# Reading a Helical Binding Site, One Swap at a Time

Let's begin with a tryptophan. It sits near the end of a helix on our target, a viral A-type inclusion protein from Mucilaginibacter, and it is the only tryptophan at the site. A large, flat, mostly greasy side chain like that gives a binder something to press against. Around it lie other greasy side chains, and threaded among those are several acids. So the site asks for two things at once: grease in some places, positive charge in others.

The target, which may be one domain of a longer protein, reads: MKYIKVLTISVLTSLILISCQDNKKQETDLLDGILKMHDKVMADDEAVMKNKILLDSLLKTKQIPENSATVFQTVQELDHANEAMENWMHQFNADYAGKPHDEIMQYLTDQKKKLSAVDMQLDKAVKNSNTYLSTIKK

The binder is a 65-residue miniprotein, and it started out as: NNSSDDDMTEEERERKRREKEMLIKLLKKLLKQLAEAKKAGDPFETMKIQMKIKEVLFRLKVPVN

Predicted structure:
């Protein structure tokens, strides 16, 4: 009886540890994916900020028209993309110690999806502003 | 490997604390550099410092190794 009880507890403890290690790997892999995506997003955000600085300088020095709808839309897209990135970063929080595995996976999956949408917005803003800048920097 | 729960070992907890302290010290230095770049009127240097600040703020929100 005493040895059977100890053996049963040891087997149950071992199964729990194996399951927790797989869950932790899934969580870590998903977070690593977010960290890799964030590196790309930071590069795109830097390009957004660079193009905004260039457009602001051209506006200030009157080298491009202040009343152009295209200029206004291009600047607005850059500003909105940077704001989307800053909003994502302010609300993202990987401090989920003690939360259930399914809750962590749902949160990280949702956050990765949101960050992907932010990257698409940044990429579009960079491409559109690069296209505009290429028409005037000759 | 032996602790897959959210409770870290004391060594890991202390390393994480030291890494946070380092990041906070770096952030304070960057904020000072940002003020200097803005005063100098250098928009590209200001942007470079802003990007570094964003990276540090992000690292403060994720587990560090």
């Amino acid at each position: 009886m005493k040895y059977i009880k100890v053996l049963t507890i040891s087997v149950l403890t071992s199964l729990i540890l194996i399951s927790c290690q797989d869950n932790k790997k899934q969580e870590t892999d998903l977070l690593d994916g977010i960290l890799k995506m964030h590196d790309k997003v930071m590069a795109d955000d830097e390009a957004v900020m660079k193009n905004k600085i260039l457009l602001d300088s051209l506006l200030k020095t009157k080298q491009i028209p202040e009343n152009s709808a295209t200029v206004f839309q291009t600047v607005q897209e850059l500003d909105h993309a940077n704001e989307a990135m800053e909003n994502w970063m302010h609300q993202f929080n990987a401090d989920y110690a003690g939360k259930p595995h399914d809750e962590i996976m749902q949160y990280l999956t949702d956050q990765k999806k949101k960050l992907s949408a932010v990257d698409m917005q940044l990429d579009k803003a960079v491409k559109n502003s690069n296209t505009y800048l290429s028409t005037i920097k000759k | 490997n032996n602790s897959s729960d959210d409770d870290m070992t004391e060594e890991e907890r202390e390393r994480k604390r030291r890494e946070k302290e380092m990041l906070i010290k770096l952030l304070k230095k960057l904020l000072k550099q940002l003020a200097e770049a803005k005063k100098a009127g250098d928009p590209f240097e200001t942007m470079k410092i802003q990007m570094k600040i964003k990276e540090v703020l992000f690292r403060l929100k994720v587990p560090v190794n």

Now we can use numbers. The tryptophan is the target's Trp88, with Met89, His90 and Phe92 close behind it. The acids are Asp39, Asp45, Glu46 and Glu86. At the far end of the site are the target's Lys50 and Ile53. The binder met all this with its second helix, roughly from residue 43 to residue 63.

One caution: the structures were modelled and the outcomes computed, so every effect on binding you hear about is a prediction, not a measurement. At each step, swaps were made in the working design, meaning the best one so far. Try to call each result before I give it.

## Step 1: Pro43Glu + Phe44Met + Glu55Lys

The binder bearing Pro43Glu + Phe44Met + Glu55Lys was predicted to stick to the target better than the working design, and it took over that role. In the starting design, the binder's Pro43 and Phe44 both lay against the target's Ile53, while Glu55 sat near the target's Asp39, negative beside negative. Afterwards Glu43 only grazed Ile53, Met44 covered both Lys50 and Ile53, and Lys55 rested on Met42. Nearby, the binder's Lys54 lost its links to the target's Asp45 and Asn82 but kept its salt bridge to Glu86. Removing the like charges near Asp39 probably helped, though three swaps came together and none can claim the gain.

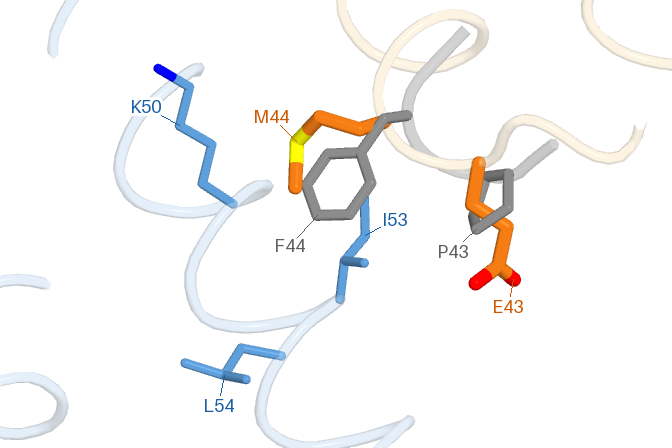
Close-up of Phe44Met and Pro43Glu, with the old side chains in gray, the new ones in orange and the target's Lys50, Ile53 and Leu54 in blue. Each close-up shows one of several predicted models, with close polar atoms joined by dashes; some don't hold up in repeat predictions, and the text doesn't count them.

## Step 2: Lys54Tyr + Phe58Met + Val62Asn

With Lys54Tyr + Phe58Met + Val62Asn, binding was predicted to come out far weaker than for the working design, which was kept. Before the swaps, the binder's Lys54 paired with the target's Glu86 and lay along Met42 and Met89. Phe58 filled the space among Leu35, His38, Trp88, Met89 and Phe92, and Val62 covered Leu31 and Leu35. The model could not place the new version with any confidence, so there are no new contacts to read. One likely factor is that the trio gave up a charge, an aromatic ring and a greasy side chain all at once.

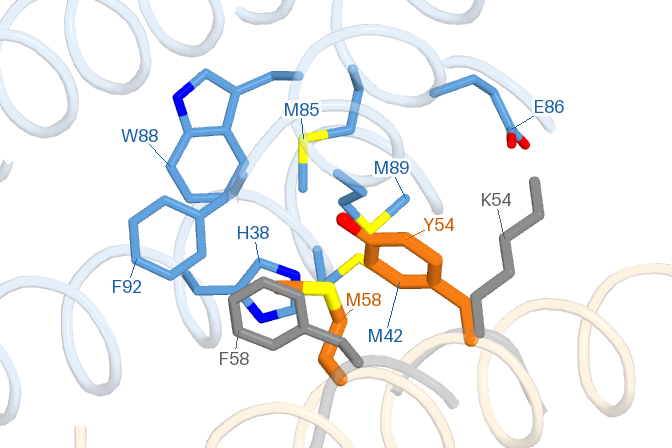
Close-up of Phe58Met and Lys54Tyr, laid onto the earlier design's pose, with the target's His38, Met42, Met85, Glu86, Trp88, Met89 and Phe92.

## Step 3: Lys48Arg + Lys54Phe + Lys61Glu

Judged against the working design, Lys48Arg + Lys54Phe + Lys61Glu was predicted to confer greatly diminished binding, so it was dropped. The binder's Lys48 had made only light contact with the target's Glu46 and Lys50, and arginine keeps its positive charge. The other two swaps were more drastic. Lys54 had been paired with the target's Glu86, and the side chain of Lys61 had hydrogen-bonded to the backbone of Met89, His90 and Phe92. The variant had no trustworthy placement. Losing one positive charge and reversing another may well have hurt, but the step can't say which mattered more.

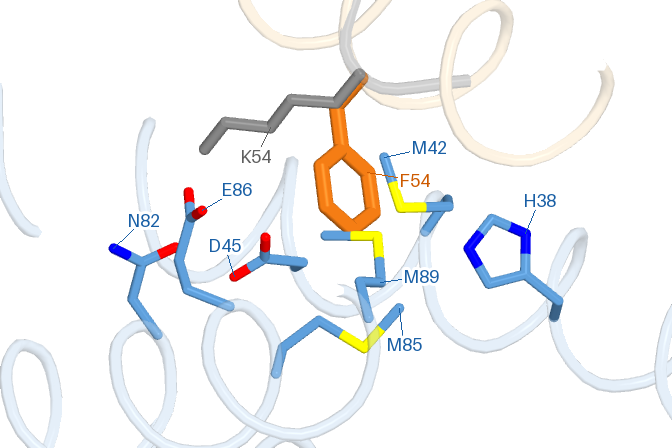
Close-up of Lys54Phe, laid onto the earlier design's pose, with the target's His38, Met42, Asp45, Asn82, Met85, Glu86 and Met89.

## Step 4: Met22Glu

The binder bearing Met22Glu was predicted to stick to the target better than the working design, and it became the new one. This swap was on the binder's first helix, on a part that does not face the target. Neither the methionine nor the glutamate touched the target in any lasting way. The contacts therefore don't explain the gain, and I'd rather leave it unexplained than invent a reason.

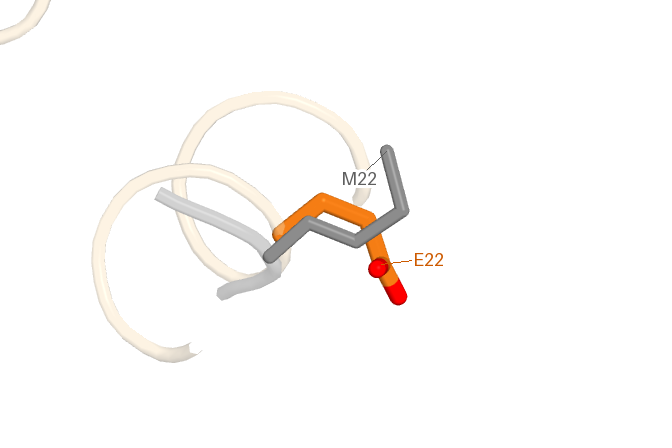
Close-up of Met22Glu, with no target residue close enough to be drawn.

## Step 5: Glu43Tyr + Lys54Leu + Lys55Phe

With Glu43Tyr + Lys54Leu + Lys55Phe, binding was predicted to come out far weaker than for the working design, which held its place. The binder's Glu43 had been lying against the target's Ile53. Lys54 had its salt bridge to Glu86, and both Lys54 and Lys55 rested on Met42. No reliable pose emerged for the variant. All three swaps replaced a charged side chain with an uncharged one, and two of the three removed positive charge from a stretch facing the target's acids. That is a reasonable suspect, but not an isolated one.

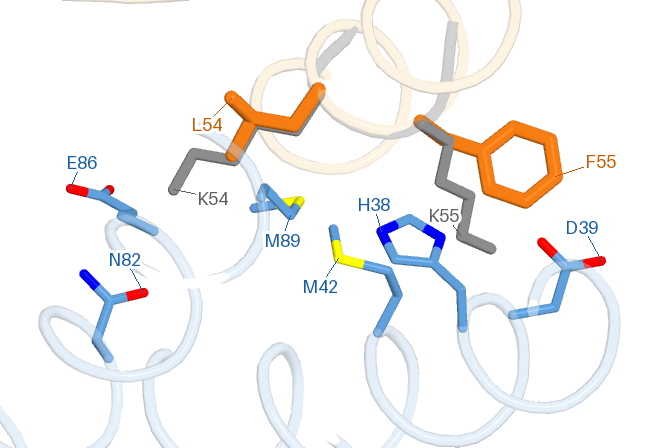
Close-up of Lys54Leu and Lys55Phe, laid onto the earlier design's pose, with the target's His38, Asp39, Met42, Asn82, Glu86 and Met89.

## Step 6: Lys54His + Phe58Val + Val62Met

Judged against the working design, Lys54His + Phe58Val + Val62Met was predicted to confer much poorer binding to the target, and it was set aside. The binder's Lys54 had held the target's Glu86. Phe58 had sat against Leu35, His38, Trp88 and Phe92, and Val62 against Leu31, Leu35, Phe92 and Ala94. Once again the model was unsure where the binder would sit. Histidine is mostly uncharged at neutral pH, and valine is much smaller than phenylalanine, so both the charge pairing and the packing were probably weakened.

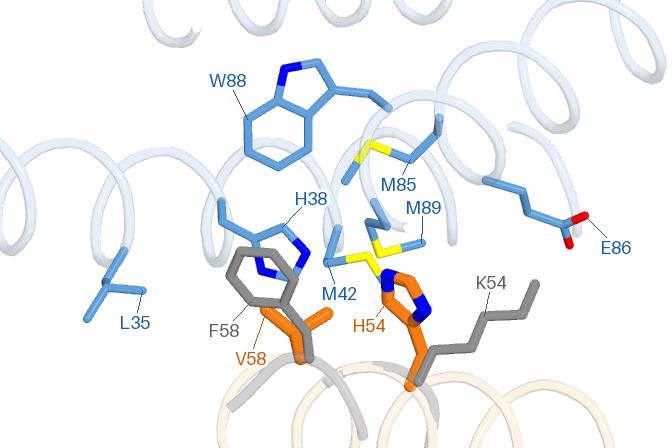
Close-up of Lys54His and Phe58Val, laid onto the earlier design's pose, with the target's Leu35, His38, Met42, Met85, Glu86, Trp88 and Met89.

## Step 7: Glu43Asn + Lys55Gln + Phe58Ser

The binder bearing Glu43Asn + Lys55Gln + Phe58Ser was predicted to stick to the target far worse than the working design, which carried on. Here Lys54 was left alone. The binder's Glu43 had touched the target's Ile53, Lys55 had touched Met42, and Phe58 had occupied the greasy patch around Trp88. The variant's position on the target could not be settled. Serine is small and polar, a poor substitute for an aromatic ring in that patch, and this may account for much of the loss. The other two swaps can't be ruled out.

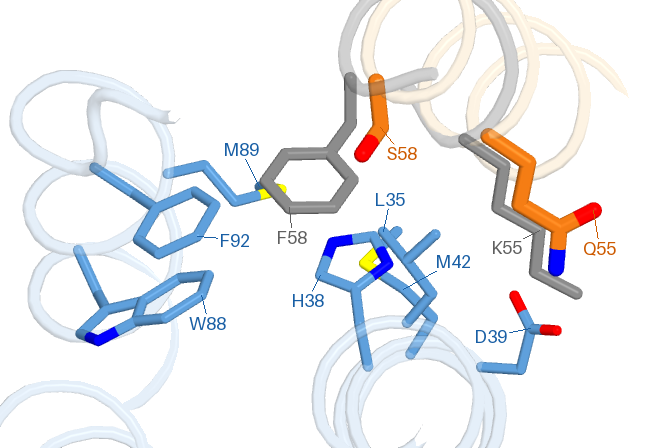
Close-up of Phe58Ser and Lys55Gln, laid onto the earlier design's pose, with the target's Leu35, His38, Asp39, Met42, Trp88, Met89 and Phe92.

## Step 8: Glu43Arg

With Glu43Arg, binding was predicted to come out far weaker than for the working design, so glutamate stayed. This time one swap stood alone, and the whole effect belongs to it. The binder's Glu43 had a single listed partner, the target's Ile53, and with arginine the model lost its confident pose. The swap reversed a charge, but the contacts don't show why that should cost so much.

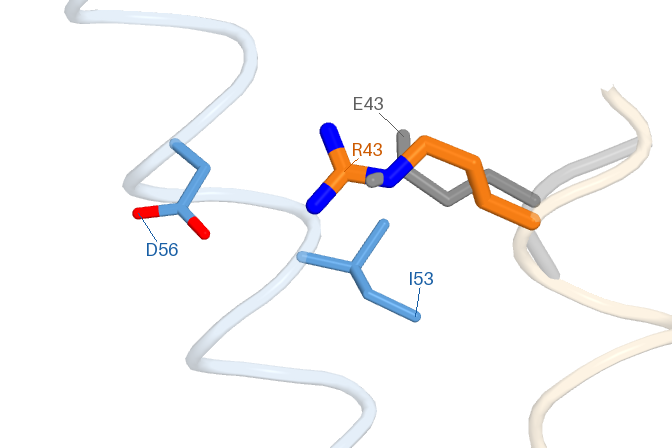
Close-up of Glu43Arg, laid onto the earlier design's pose, with the target's Ile53 and Asp56.

## Step 9: Met51Tyr

Judged against the working design, Met51Tyr was predicted to confer severely diminished binding to the target, and methionine was retained. The contacts alone might have suggested the opposite. The binder's Met51 had lain against the target's Asp45 and Glu46. Tyr51 touched both of those plus Met42 and Met49, and added hydrogen bonds to Asp45 and Asn82. But the binder as a whole shifted on the target. Perhaps the bulkier ring could not be housed in the old arrangement; the longer list of contacts certainly doesn't explain the loss.

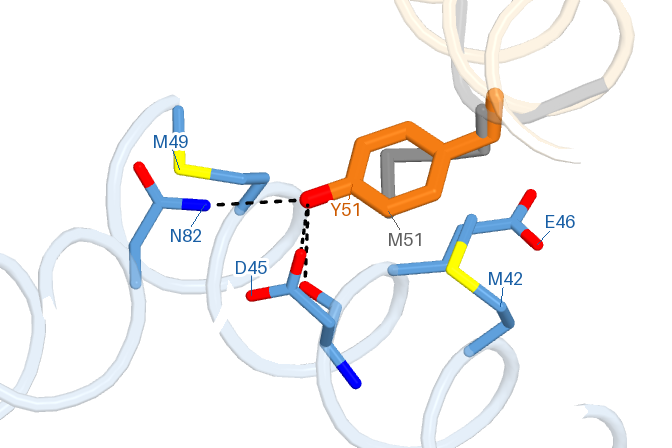
Close-up of Met51Tyr, with the target's Met42, Asp45, Glu46, Met49 and Asn82.

## Step 10: Pro63Ile

The binder bearing Pro63Ile was predicted to stick to the target better than the working design, and it was carried forward. The binder's Pro63 had only brushed the target's Leu31 and Ala94, and Ile63 made no lasting contact at all. The change showed up two residues later, where the binder's Asn65 now hydrogen-bonded to the target's Asn93 and lay against Asp95. Those new contacts may be part of the reason for the gain.

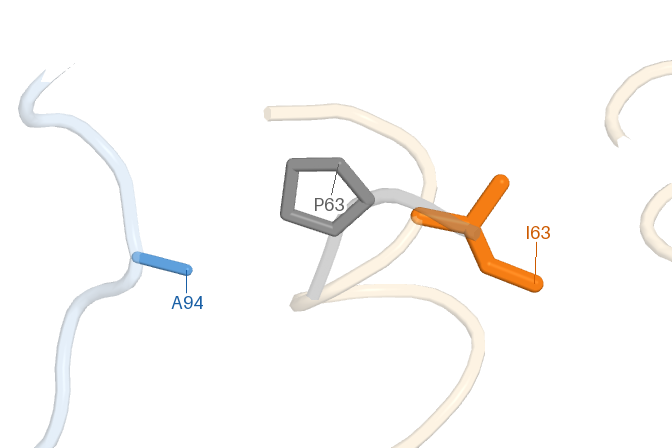
Close-up of Pro63Ile, with the target's Ala94.

## Step 11: Asn1Ser

With Asn1Ser, binding was predicted to come out about equal to that of the working design, which was left unchanged. Residue 1 is in the loose leading end of the binder, and neither side chain reached the target. One small polar residue replaced another, away from the interface.

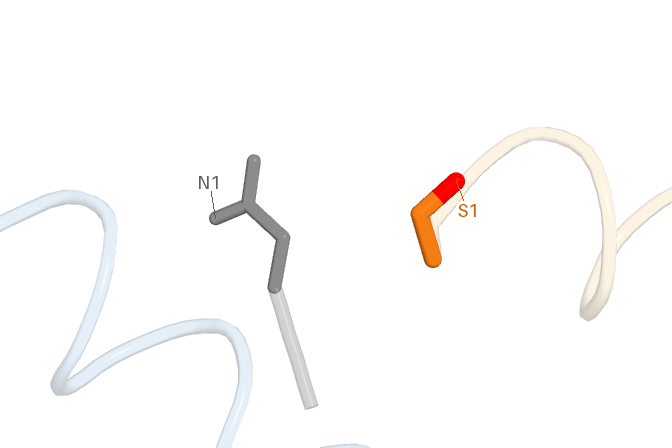
Close-up of Asn1Ser, with the old binder laid onto the new pose and no target residue close enough to be drawn.

## Step 12: Lys38Ile

Judged against the working design, Lys38Ile was predicted to confer no real change in binding to the target, and it was not adopted. The chemistry changed a good deal, from charged to greasy, but this position on the binder's first helix had no lasting contact with the target before or after.

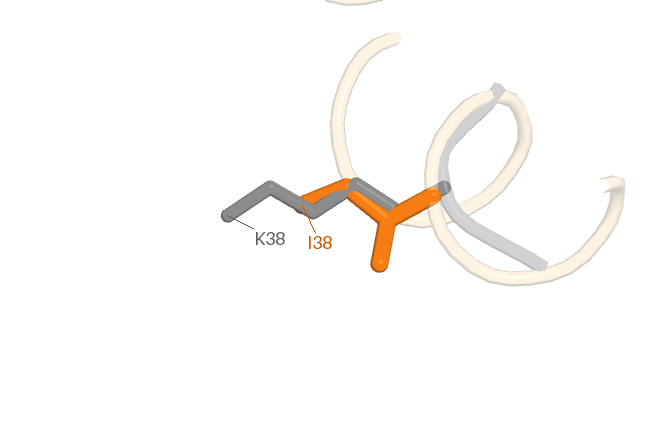
Close-up of Lys38Ile, with no target residue close enough to be drawn.

## Step 13: Leu57Ala

The binder bearing Leu57Ala was predicted to stick to the target about as well as the working design, so leucine remained. Residue 57 is on the second helix, right beside Phe58, yet neither leucine nor alanine touched the target. Being on the binding helix is not the same as facing the target.

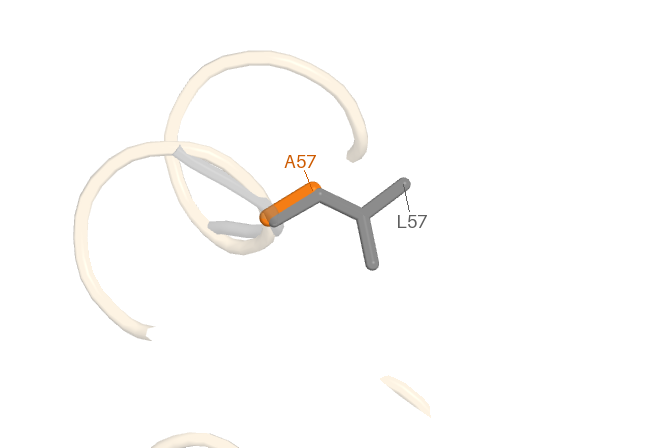
Close-up of Leu57Ala, with no target residue close enough to be drawn.

## Step 14: Lys20Ala

With Lys20Ala, binding was predicted to come out about equal to that of the working design, and lysine was kept. This was the first helix again, out of reach of the target. The swap removed a positive charge, but not one that had been paired with any of the target's acids.

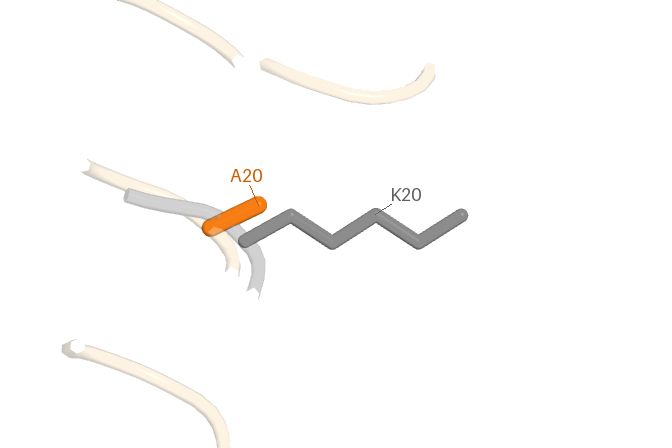
Close-up of Lys20Ala, with no target residue close enough to be drawn.

## Step 15: Met8Leu + Glu14Ala + Lys61Tyr

Judged against the working design, Met8Leu + Glu14Ala + Lys61Tyr was predicted to leave binding to the target much as it was, and it was not carried forward. The binder's residues 8 and 14 were clear of the target throughout. At 61, lysine's side chain had bonded to the backbone of the target's Met89, His90 and Phe92; tyrosine's bonded to the backbone of Phe92 and Ala94 and lay against Ala94. The binder's Asn65 lost its hydrogen bond to Asn93. Gains and losses may roughly have cancelled.

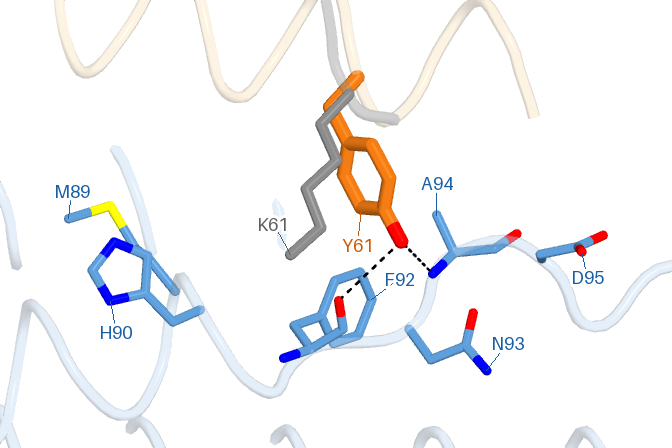
Close-up of Lys61Tyr, with the target's Met89, His90, Phe92, Asn93, Ala94 and Asp95.

## Step 16: Lys61Tyr

The binder bearing Lys61Tyr alone was predicted to stick to the target about as well as the working design, so lysine stayed. The side chain at 61 made the same trade of backbone partners as in the previous step, and Asn65 again let go of the target's Asn93. The binder's Phe58 also lost its contact with Met89. Tyrosine can hydrogen-bond as well as pack, which probably explains why it could stand in for lysine here.

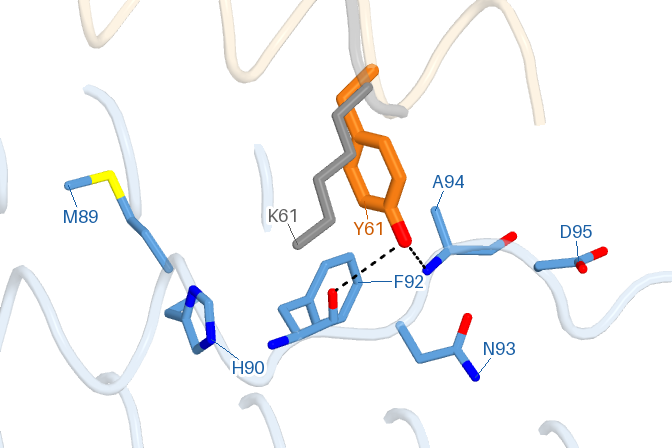
Close-up of Lys61Tyr, with the target's Met89, His90, Phe92, Asn93, Ala94 and Asp95.

## Where the design ended up

The best design overall was the one from step 10, carrying Pro43Glu, Phe44Met, Glu55Lys, Met22Glu and Pro63Ile: NNSSDDDMTEEERERKRREKEELIKLLKKLLKQLAEAKKAGDEMETMKIQMKIKKVLFRLKVIVN

It was predicted to bind far better than the starting design, and its modelled pose was a confident one. In that pose, the binder's Lys55 and Arg59 both formed salt bridges with the target's Asp39, where the starting design had placed a glutamate.

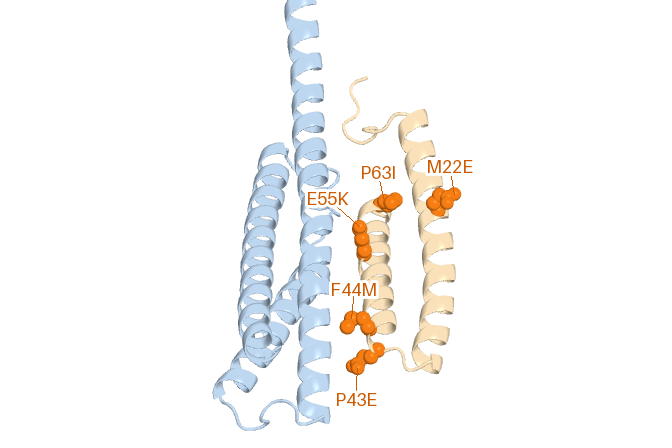
The whole final complex, with the target in pale blue, the binder in pale orange and the side chains that differ from the start as orange spheres.

## What this target wants from a binder

The predictions favor a binder helix that matches the site's mix of grease and acid. Near the target's Trp88, they favor an aromatic side chain at 58. Methionine, valine and serine all appeared there in variants that failed badly, though always alongside other swaps. A modest greasy residue, valine, suits 62, facing Leu31 and Leu35, with the same reservation.

Opposite the acids, they favor positive charge. Lysine at 54 pairs with the target's Glu86, and tyrosine, phenylalanine, leucine and histidine each went with a large predicted loss, again never tested alone. Lysine at 55 suits Asp39 better on charge grounds than the original glutamate, and Arg59 supports it.

At the other end, methionines at 44, 47 and 51 cover the ground from Asp45 to Ile53. Only 51 was tested singly, and tyrosine there was predicted to be much worse despite its extra contacts. At 43, glutamate is favored over arginine, the clearest single-swap warning in the series. At 61, lysine and tyrosine look interchangeable; glutamate appeared only in a failed trio.

So the predictions advise against removing the positive charge at 54, shrinking the ring at 58, or trusting a longer list of contacts when the pose has moved. Away from the interface, most swaps changed little, but Met22Glu is a reminder that a residue can matter to the prediction without touching the target at all.